# Redesigning a helical minibinder for a carboxypeptidase regulatory-like domain

The target is a carboxypeptidase regulatory-like domain-containing protein from a Marinimicrobia bacterium, possibly shown here as only one domain.

Target sequence: MKLIFKLTIIFSVLGFIWSCESPDSLEPVAGVEGKLFIEGEWPDSIQAVALIVLNSLDPGNLAAGLVSYSTPMLSPSKKSEYFFQLEPGFYFIAGAGLTIDPGIFFAKIDSFMASGNLPIVVLDKTPHLQRVIQLEDQEVIEIDQTILFSE

Starting binder, 94 residues: SRDRRVGRLALRLRKLARKSSGKEREEYEEAAAAANKLKFAAANLEIVIRLGSPREYREEVRKSFERKRKEFVKALRKAVGKKEADRLVKKYVD

Computed backbone of the complex, before any changes:
């Protein structure tokens, strides 16, 4: 029957559309969100702060493990919000201070990433960061972060 | 925001790659990698605009975005064909 065949085609098209998992979103994703607080006085050498997400801890080559970073906060900001859209997995979150002008940094970021010599300072010197995060599929967790400038 | 839309497309392409094999998987993986680079380029462009960076620096970041966009479109066309690639670029990138 032509009507039954047309209904089959319509269902096939609708099934293809539903393969995107949600009418209002593309794919369910995992993530981390929260607030970033800065306490203490900003050092003169630090011009901006961002959170970075790593999938490995190689202090000699942070660029190799870099998964994501937040919008930088400019000195002397005290508070910002962040969100990371991530695949399920294990991650480390750290604070990073930019030691050069952020505009220059982003204008030359491809060069910095290729060399692995990033003009950043890791702001949390604790080697076992409490920011080890395990994400499951479709899991978004909320974690507030504080970076303390002690000097 | 554009970087988040492109990021979701990158994750979708990576998921499609994991469900595929052979040449089809390699094409989805290449498109996903290019989408990830484009995601960062889109985020960087938004950042320098929000920061009010000098025009010279904003233009360099914009040029990098356009290069990454061209590379992504090329890889995406190989993975899903021109018609579907053009649709996805309009929906998620532009």
């Amino acid at each position: 029957m032509k009507l039954i065949f047309k209904l089959t085609i319509i269902f096939s098209v609708l099934g293809f559309i539903w393969s995107c998992e949600s009418p209002d979103s593309l794919e369910p994703v995992a993530g981390v969100e929260g607030k970033l607080f800065i306490e203490g006085e900003w050092p003169d050498s630090i011009q901006a702060v961002a959170l970075i997400v790593l999938n490995s801890l190689d202090p000699g080559n942070l660029a190799a493990g870099l998964v994501s970073y937040s919008t930088p906060m400019l000195s002397p900001s005290k508070k910002s919000e962040y969100f990371f859209q991530l695949e399920p997995g294990f991650y480390f979150i750290a604070g990073a201070g930019l030691t050069i002008d952020p505009g220059i940094f982003f204008a030359k970021i491809d060069s910095f990433m290729a060399s692995g010599n990033l003009p950043i300072v890791v702001l949390d010197k604790t080697p076992h960061l409490q920011r080890v995060i395990q994400l499951e599929d479709q899991e978004v967790i909320e974690i507030d972060q504080t970076i303390l400038f002690s000097e | 925001s554009r970087d988040r839309r492109v990021g979701r497309l990158a994750l979708r392409l990576r998921k499609l790659a994991r469900k595929s094999s052979g040449k089809e998987r390699e094409e989805y993986e290449e498109a996903a990698a290019a989408a990830n680079k484009l995601k960062f380029a889109a985020a960087n462009l938004e950042i320098v605009i929000r920061l009010g960076s000098p025009r010279e620096y904003r233009e360099e970041v914009r040029k990098s975005f356009e290069r990454k966009r061209k590379e992504f479109v090329k890889a995406l066309r190989k993975a899903v064909g021109k018609k579907e690639a053009d649709r996805l670029v309009k929906k998620y990138v532009d």

The site combines three kinds of surface. Strand residues Val67, Ser68, Tyr69, Phe83, Gln85 and Leu86 form one part. A helix carrying Pro102, Gly103, Ile104, Phe106, Ala107 and Asp110 forms another. Loops supply Val29, Thr71, Pro72 and Leu74, along with acidic Asp24, Glu27, Glu87 and Asp101.

The starting binder lays three of its helices across this site. Its first helix brings arginines to the acidic loops, its second places Phe40, Ile47, Val48 and Leu51 on greasy surface, and its third runs beside the target's helix. The structures and the effects on binding described here are a prediction model's plausible guesses; nothing was measured.

Each candidate carried a pair of swaps and was compared with the parent, the best design so far.

## 1. S64E and Y92F

Ser64, on the binder's third helix, hydrogen-bonded to the target's Asp110. Tyr92, on the fourth helix, packed against the target's Leu26. The candidate replaced them with Glu and Phe.

It came out far behind in the prediction, so the starting design remained the parent. Glu64 sat close to Asp110, and Phe92 held no steady target contact. The binder also shifted in its pose. Repulsion between two acids is a likely contributor, but the swaps were not separated.

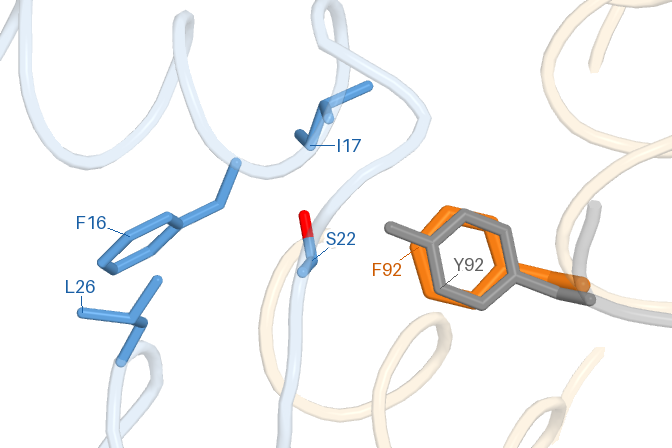
Y92F on the binder, with the old side chain in gray, the new one in orange, and the target's Phe16, Ile17, Ser22 and Leu26 in blue. Each close-up shows one of several predicted models, with close polar atoms joined by dashes; the text counts only contacts that most of the models share.

## 2. A43Q and Y57D

Ala43, on the second helix, had no steady target contact. Tyr57, on the third, lay against the target's Gly103, Ile104 and Ala107. The candidate put Gln at 43 and Asp at 57.

This one was a better predicted binder and became the new parent, carrying both swaps forward. Gln43 packed on Tyr69 and its side chain hydrogen-bonded to that residue's backbone. Asp57 kept Gly103 and Ala107 but lost Ile104, and it sat near the like-charged Asp101. The new polar contact at 43 is the more obvious source of the gain, though the pair leaves that unproven.

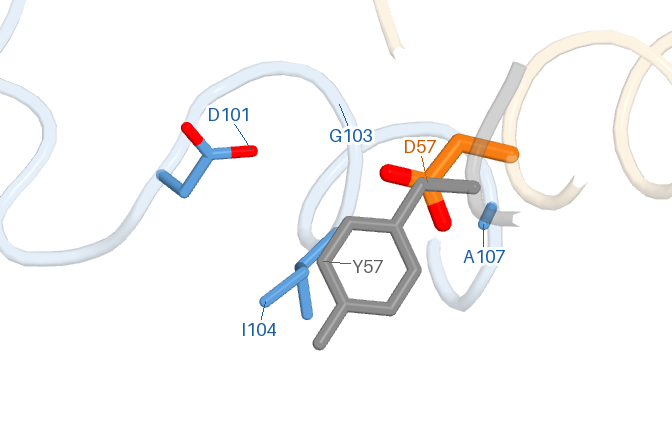
Y57D on the binder, beside the target's Asp101, Gly103, Ile104 and Ala107.

## 3. R4F and Y28I

Arg4, on the first helix, packed on the target's Phe83, while its backbone hydrogen-bonded to Gln85. Tyr28, on the second helix, had no steady target contact. They became Phe and Ile.

By the score, the candidate was level with the parent, which stayed in place. Phe4 packed on both Phe83 and Gln85 and kept the backbone hydrogen bond; Ile28 still touched nothing steadily. Since that bond does not depend on the side chain, position 4 may be fairly forgiving.

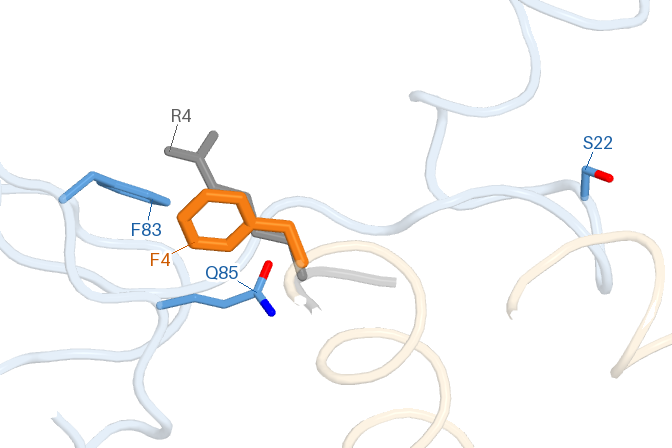
R4F on the binder, with the target's Ser22, Phe83 and Gln85.

## 4. Y28E and K68N

Tyr28 was swapped again, this time to Glu. Lys68, on the third helix, formed a salt bridge with the target's Asp110 and became Asn.

The prediction barely separated candidate and parent, and the parent was kept. Glu28 made no steady contact, and Asn68 lost the salt bridge without replacing it. Asn has no charge to offer Asp110, yet losing that attraction carried no visible predicted cost here.

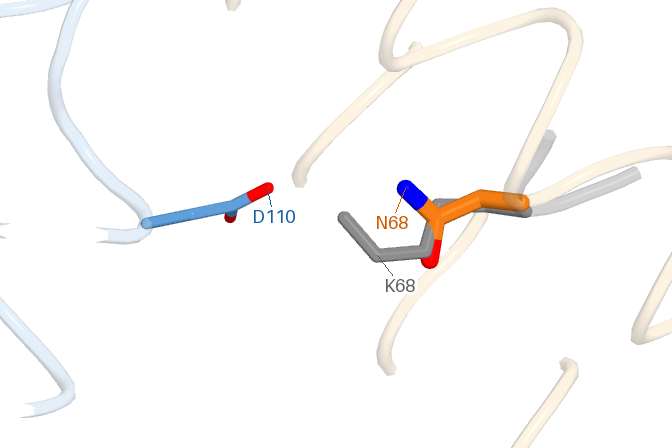
K68N on the binder, facing the target's Asp110.

## 5. R8Q and L51R

In the parent, Arg8 on the first helix packed on the target's Val29. Leu51 on the second helix packed on Leu74 and Pro102. The candidate introduced Gln at 8 and Arg at 51.

It was predicted to bind much worse, and the parent stood. This happened despite new contacts: Gln8 hydrogen-bonded to Gln85, and Arg51 formed a salt bridge with Asp101 while still touching Pro102. What disappeared was Leu51's packing on Leu74. A charged side chain may suit that greasy spot poorly, even with an acid nearby, but R8Q could also have contributed.

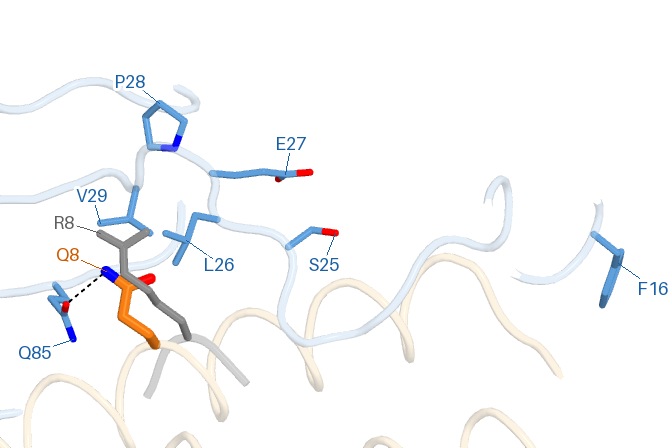
R8Q on the binder, near the target's Phe16, Ser25, Leu26, Glu27, Pro28, Val29 and Gln85.

## 6. R12K and K91Q

Arg12, on the first helix, only brushed the target's Glu27. Lys91, on the fourth, had no steady target contact. Their replacements were Lys and Gln.

There was next to no difference by the score, and the parent was retained. Lys12 made the same light contact with Glu27, and Gln91 made none, although the pose moved somewhat. R12K preserves the positive charge, which fits the small effect.

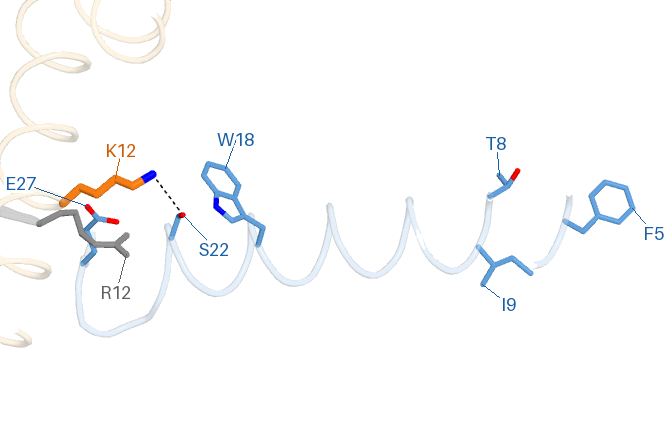
R12K on the binder, with the target's Phe5, Thr8, Ile9, Trp18, Ser22 and Glu27.

## 7. L51M and E60L

Leu51 was tested again, now as Met. Glu60, on the third helix, packed on the target's Ala107 and became Leu.

The candidate proved far inferior by the score, leaving the parent unchanged. Yet Met51 still packed on Leu74 and Pro102, and Leu60 still packed on Ala107. The pose shifted, but the listed contacts do not explain so large a predicted drop, nor do they show which swap mattered more.

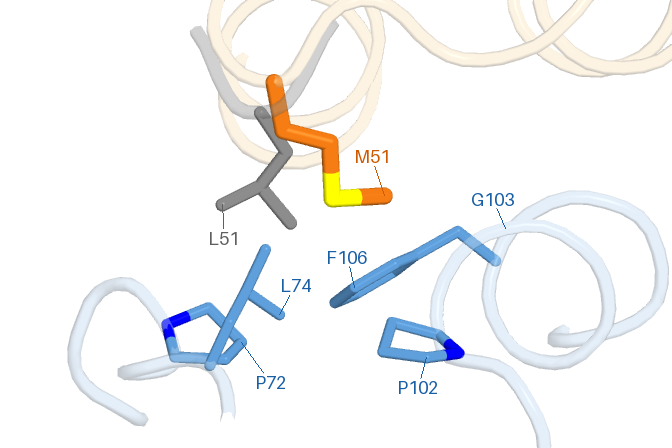
L51M on the binder, with the target's Pro72, Leu74, Pro102, Gly103 and Phe106.

## 8. R12V and D57Y

Arg12, with its faint touch on Glu27, became Val. Asp57, which packed on Gly103 and Ala107 near Asp101, went back to the starting design's Tyr.

Candidate and parent were close to a tie in the prediction, and the parent remained. Val12 packed on the target's Ile17, while Tyr57 regained Ile104 alongside Gly103 and Ala107. The pose also shifted. Both new side chains found nonpolar surface, which may have balanced whatever was lost.

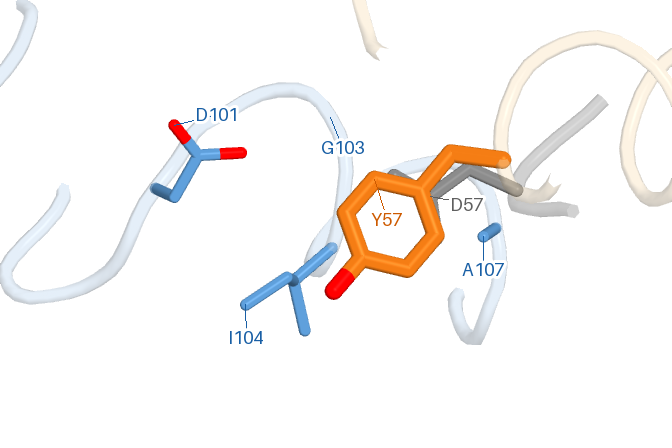
D57Y on the binder, beside the target's Asp101, Gly103, Ile104 and Ala107.

## 9. Q43L and E60H

Gln43 packed on Tyr69 and hydrogen-bonded to its backbone; it became Leu. Glu60, packed on Ala107, became His.

This candidate was a poorer predicted binder, so neither swap was adopted. Leu43 still packed on Tyr69 but could not make the side-chain hydrogen bond, and His60 only grazed Ala107. With the shifted pose, Asn44 also lost Phe106 and Ile47 lost Thr71. The missing polar contact may have hurt, but the wider rearrangement prevents a clean assignment.

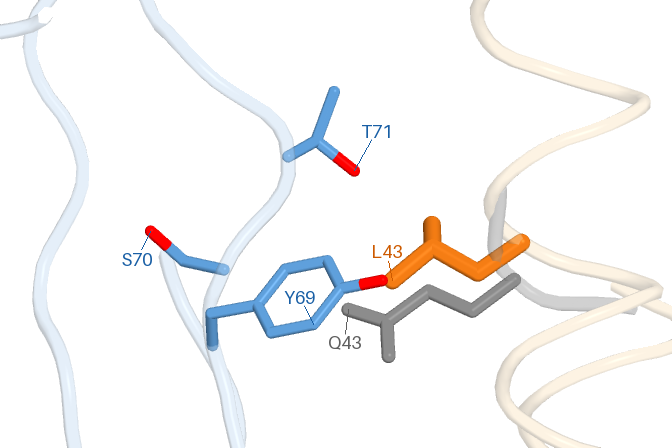
Q43L on the binder, with the target's Tyr69, Ser70 and Thr71.

## 10. R14W and Q43N

Arg14, on the first helix, packed on the target's Glu87 and formed a salt bridge with it. The candidate gave it a Trp, and changed Gln43 to Asn.

The prediction placed it far behind, and the parent was kept. No dependable binding pose emerged, so the new side chains' contacts cannot be read. Trp cannot replace Arg's positive charge opposite Glu87, which is one plausible reason; the shorter Asn43 may also have played a part.

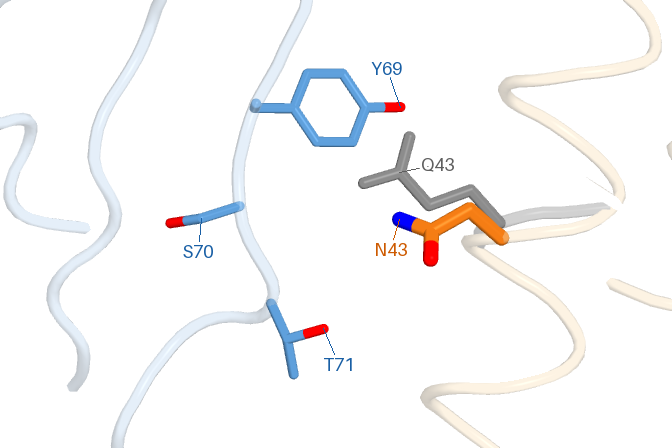
Q43N on the binder, with the variant laid onto the earlier design's pose near the target's Tyr69, Ser70 and Thr71.

## 11. R4N and L11F

Arg4 still packed on Phe83, with its backbone bonded to Gln85. Leu11, also on the first helix, packed on Glu87. They became Asn and Phe.

The candidate was superior by the score and became the new parent, with both swaps carried forward. Asn4 kept the backbone hydrogen bond and packed on Gln85. Phe11 spread across Val29, Gln85, Leu86 and Glu87. Its larger aromatic surface probably helped, though R4N arrived with it.

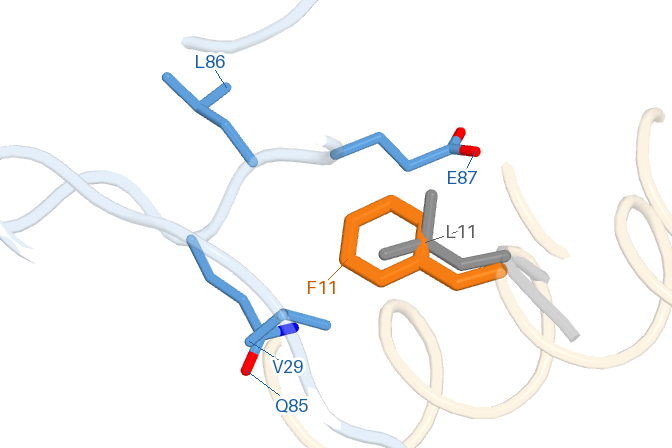
L11F on the binder, against the target's Val29, Gln85, Leu86 and Glu87.

## 12. R14K and V61I

Arg14 held its salt bridge with Glu87 and was changed to Lys. Val61, on the third helix, packed on Phe106 and Ala107 and was changed to Ile.

The result was predicted to bind worse than the parent, which stayed. Lys14 kept the salt bridge, and Ile61 kept both neighbors. Elsewhere, Ile47 lost Thr71 and Asp57 lost Gly103, while Arg12 gained a salt bridge with Asp24. Ile is bulkier than Val and may have disturbed the fit, but the contacts do not settle it.

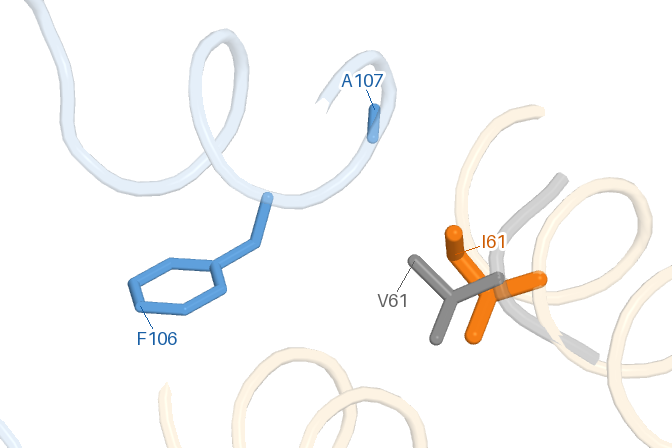
V61I on the binder, with the target's Phe106 and Ala107.

## 13. L51A and S64V

Leu51, on Leu74 and Pro102, became Ala. Ser64, hydrogen-bonded to Asp110, became Val.

The candidate fell far behind in the prediction, and the parent held. Ala51 hardly reached Leu74, and Val64 had no steady target contact. Phe11 also lost Gln85 and Leu86. Ala is too small to replace Leu's nonpolar surface, and Val's side chain cannot hydrogen-bond, so either swap could have been costly.

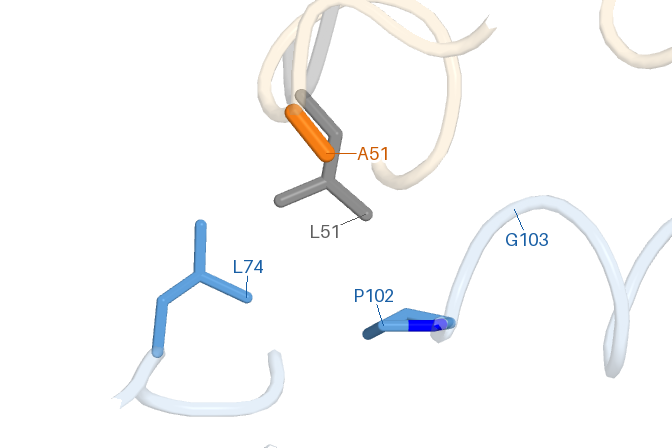
L51A on the binder, with the target's Leu74, Pro102 and Gly103.

## 14. N44Y and K68N

Asn44, on the second helix, hydrogen-bonded to the target's Tyr69 and packed on Phe106. It became Tyr. Lys68, in its salt bridge with Asp110, became Asn once more.

This was a much poorer predicted binder, and the parent was unchanged. The model gave no reliable pose from which to read new contacts. K68N had made little difference in an earlier parent, which points toward N44Y. Tyr is much larger than Asn and may not have fitted there.

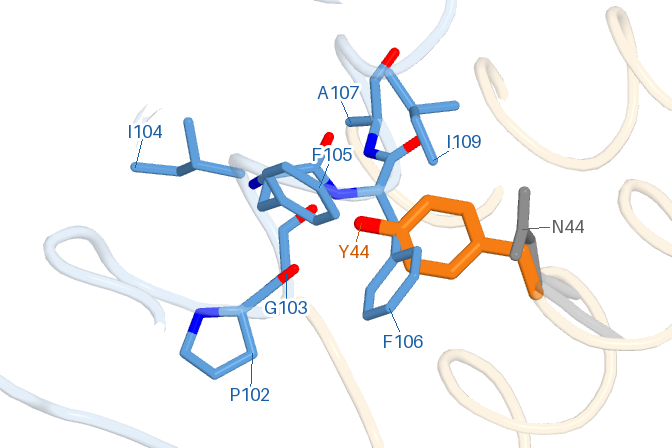
N44Y on the binder, with the variant laid onto the earlier design's pose near the target's Pro102, Gly103, Ile104, Phe105, Phe106, Ala107 and Ile109.

## 15. N4T and D57S

Asn4 packed on Gln85 and hydrogen-bonded to it through its backbone. Asp57 packed on Gly103 and Ala107, close to Asp101. The swaps were to Thr and Ser.

Little changed by the score, and the parent was kept. Thr4 retained the backbone hydrogen bond, while Ser57 kept only Gly103. Hydrogen bonds from Arg8 to Gln85 and from Ser64 to Asp110 were lost. Removing the acid near Asp101 may have offset some of this, but the contacts alone do not explain the tie.

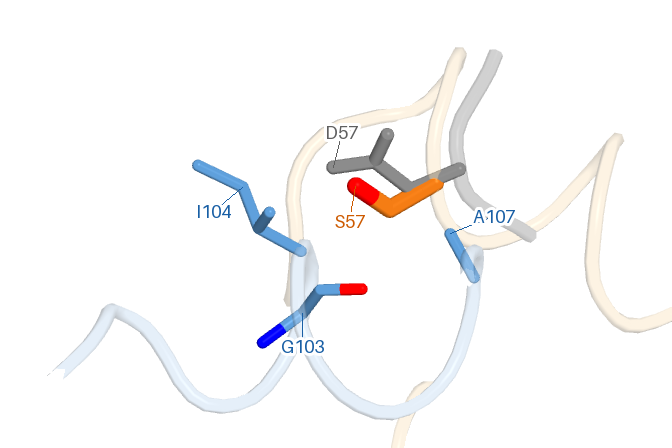
D57S on the binder, with the target's Gly103, Ile104 and Ala107.

## 16. L51N and S64Y

Leu51, packed on Leu74 and Pro102, became Asn. Ser64, bonded to Asp110, became Tyr.

The candidate was far inferior in the prediction, so the parent stayed. Again there was no trustworthy pose to interpret. Polar Asn is a weak substitute for Leu on nonpolar surface, and Tyr is far bulkier than Ser; the pair does not reveal which mattered.

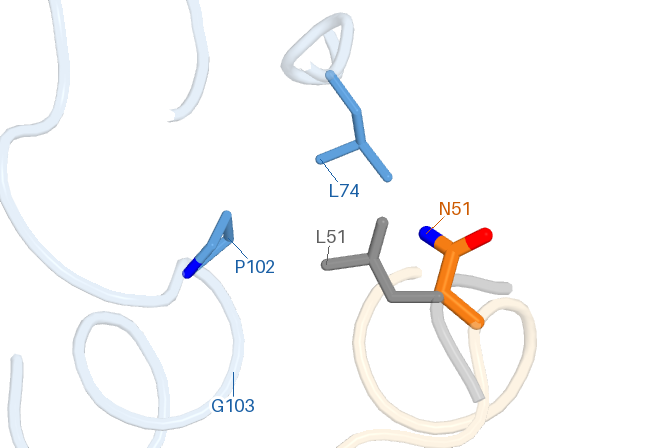
L51N on the binder, with the variant laid onto the earlier design's pose near the target's Leu74, Pro102 and Gly103.

## 17. Q43L and D57L

Gln43, with its packing and hydrogen bond at Tyr69, became Leu. Asp57, on Gly103 and Ala107, became Leu as well.

The score put the candidate roughly level with the parent, which was retained. Leu43 kept only the packing on Tyr69, while Leu57 added Ile104 to Gly103 and Ala107. Phe11 gave up Val29, Gln85 and Leu86 but touched Pro28. Extra nonpolar contact at 57 may have compensated for the lost hydrogen bond at 43.

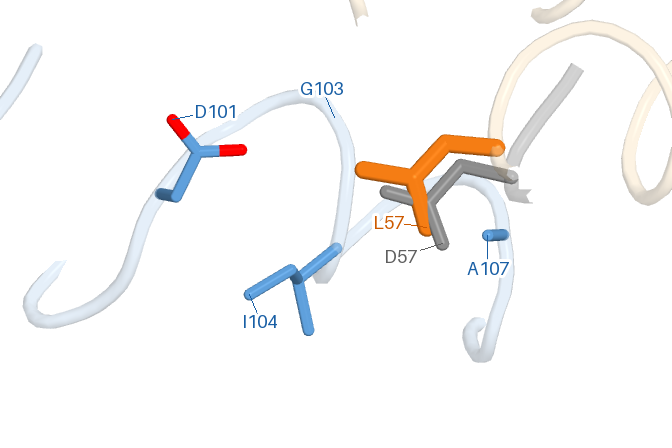
D57L on the binder, beside the target's Asp101, Gly103, Ile104 and Ala107.

## 18. F11L and D57Y

Phe11, spread over Val29, Gln85, Leu86 and Glu87, returned to Leu. Asp57 returned to Tyr.

The candidate ranked behind the parent in predicted binding, and neither reversal was kept. Leu11 packed only on Glu87. Tyr57 again reached Ile104 as well as Gly103 and Ala107, but Ser64 lost its hydrogen bond to Asp110. The smaller side chain at 11 is a likely reason, since D57Y had cost little in an earlier pairing.

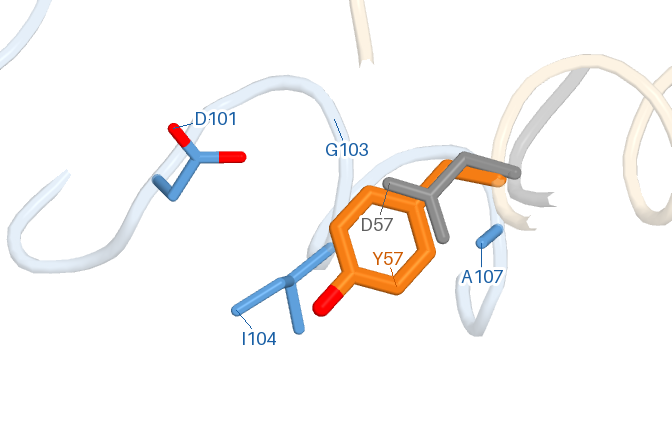
D57Y on the binder, in the later parent, beside the target's Asp101, Gly103, Ile104 and Ala107.

## The final design

The overall best was the candidate from the eleventh trial, carrying R4N, L11F, A43Q and Y57D. It was predicted to bind far better than the starting design, with a confidently modelled interface.

Final binder: SRDNRVGRLAFRLRKLARKSSGKEREEYEEAAAAANKLKFAAQNLEIVIRLGSPREDREEVRKSFERKRKEFVKALRKAVGKKEADRLVKKYVD

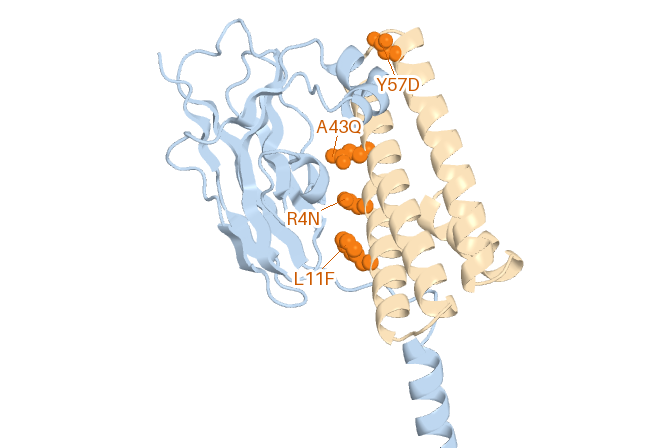
The whole final complex, with the target in pale blue, the binder in pale orange, and the side chains that differ from the start as orange spheres.

## What this target wants from a binder

The predictions favor a nonpolar anchor at position 51, facing Leu74 and Pro102. Leu was the best choice found: Met, Ala, Asn and Arg all appeared in much poorer candidates, though always beside another swap. Position 11 favors a broad aromatic side chain. Phe came in with a gain and left with a loss, again in pairs.

Polar contacts matter where they match the surface. Gln43 can pack on Tyr69 and bond to its backbone, but Leu was tolerated in one pairing, so Gln looks useful rather than essential. Asn44 is best left alone, as it serves both Tyr69 and Phe106. Ser64 suits the space near Asp110: Glu, Val and Tyr all accompanied large predicted losses. An acid there is especially hard to justify.

Positive charge belongs opposite Glu87, where Arg14 and Arg18 form salt bridges. Even Lys14 came with a decline, though V61I was present too. Near Asp110, Lys68 seems less critical, and Arg67 also forms a salt bridge there in the final design.

Other positions look more forgiving. Position 4 kept its backbone hydrogen bond with every side chain tried. Position 12 accepted Lys or Val, and position 57 accepted several types, so Asp57 should not be read as a requirement. Changes at Glu60 and Val61 came with losses, but their partners leave the cause open.

In short, the predictions favor keeping Leu51 and the small polar residues at 44 and 64, placing an aromatic at 11, and meeting the acidic loop with arginine. They advise against polar or shortened side chains at 51, and against bulk or negative charge beside Asp110.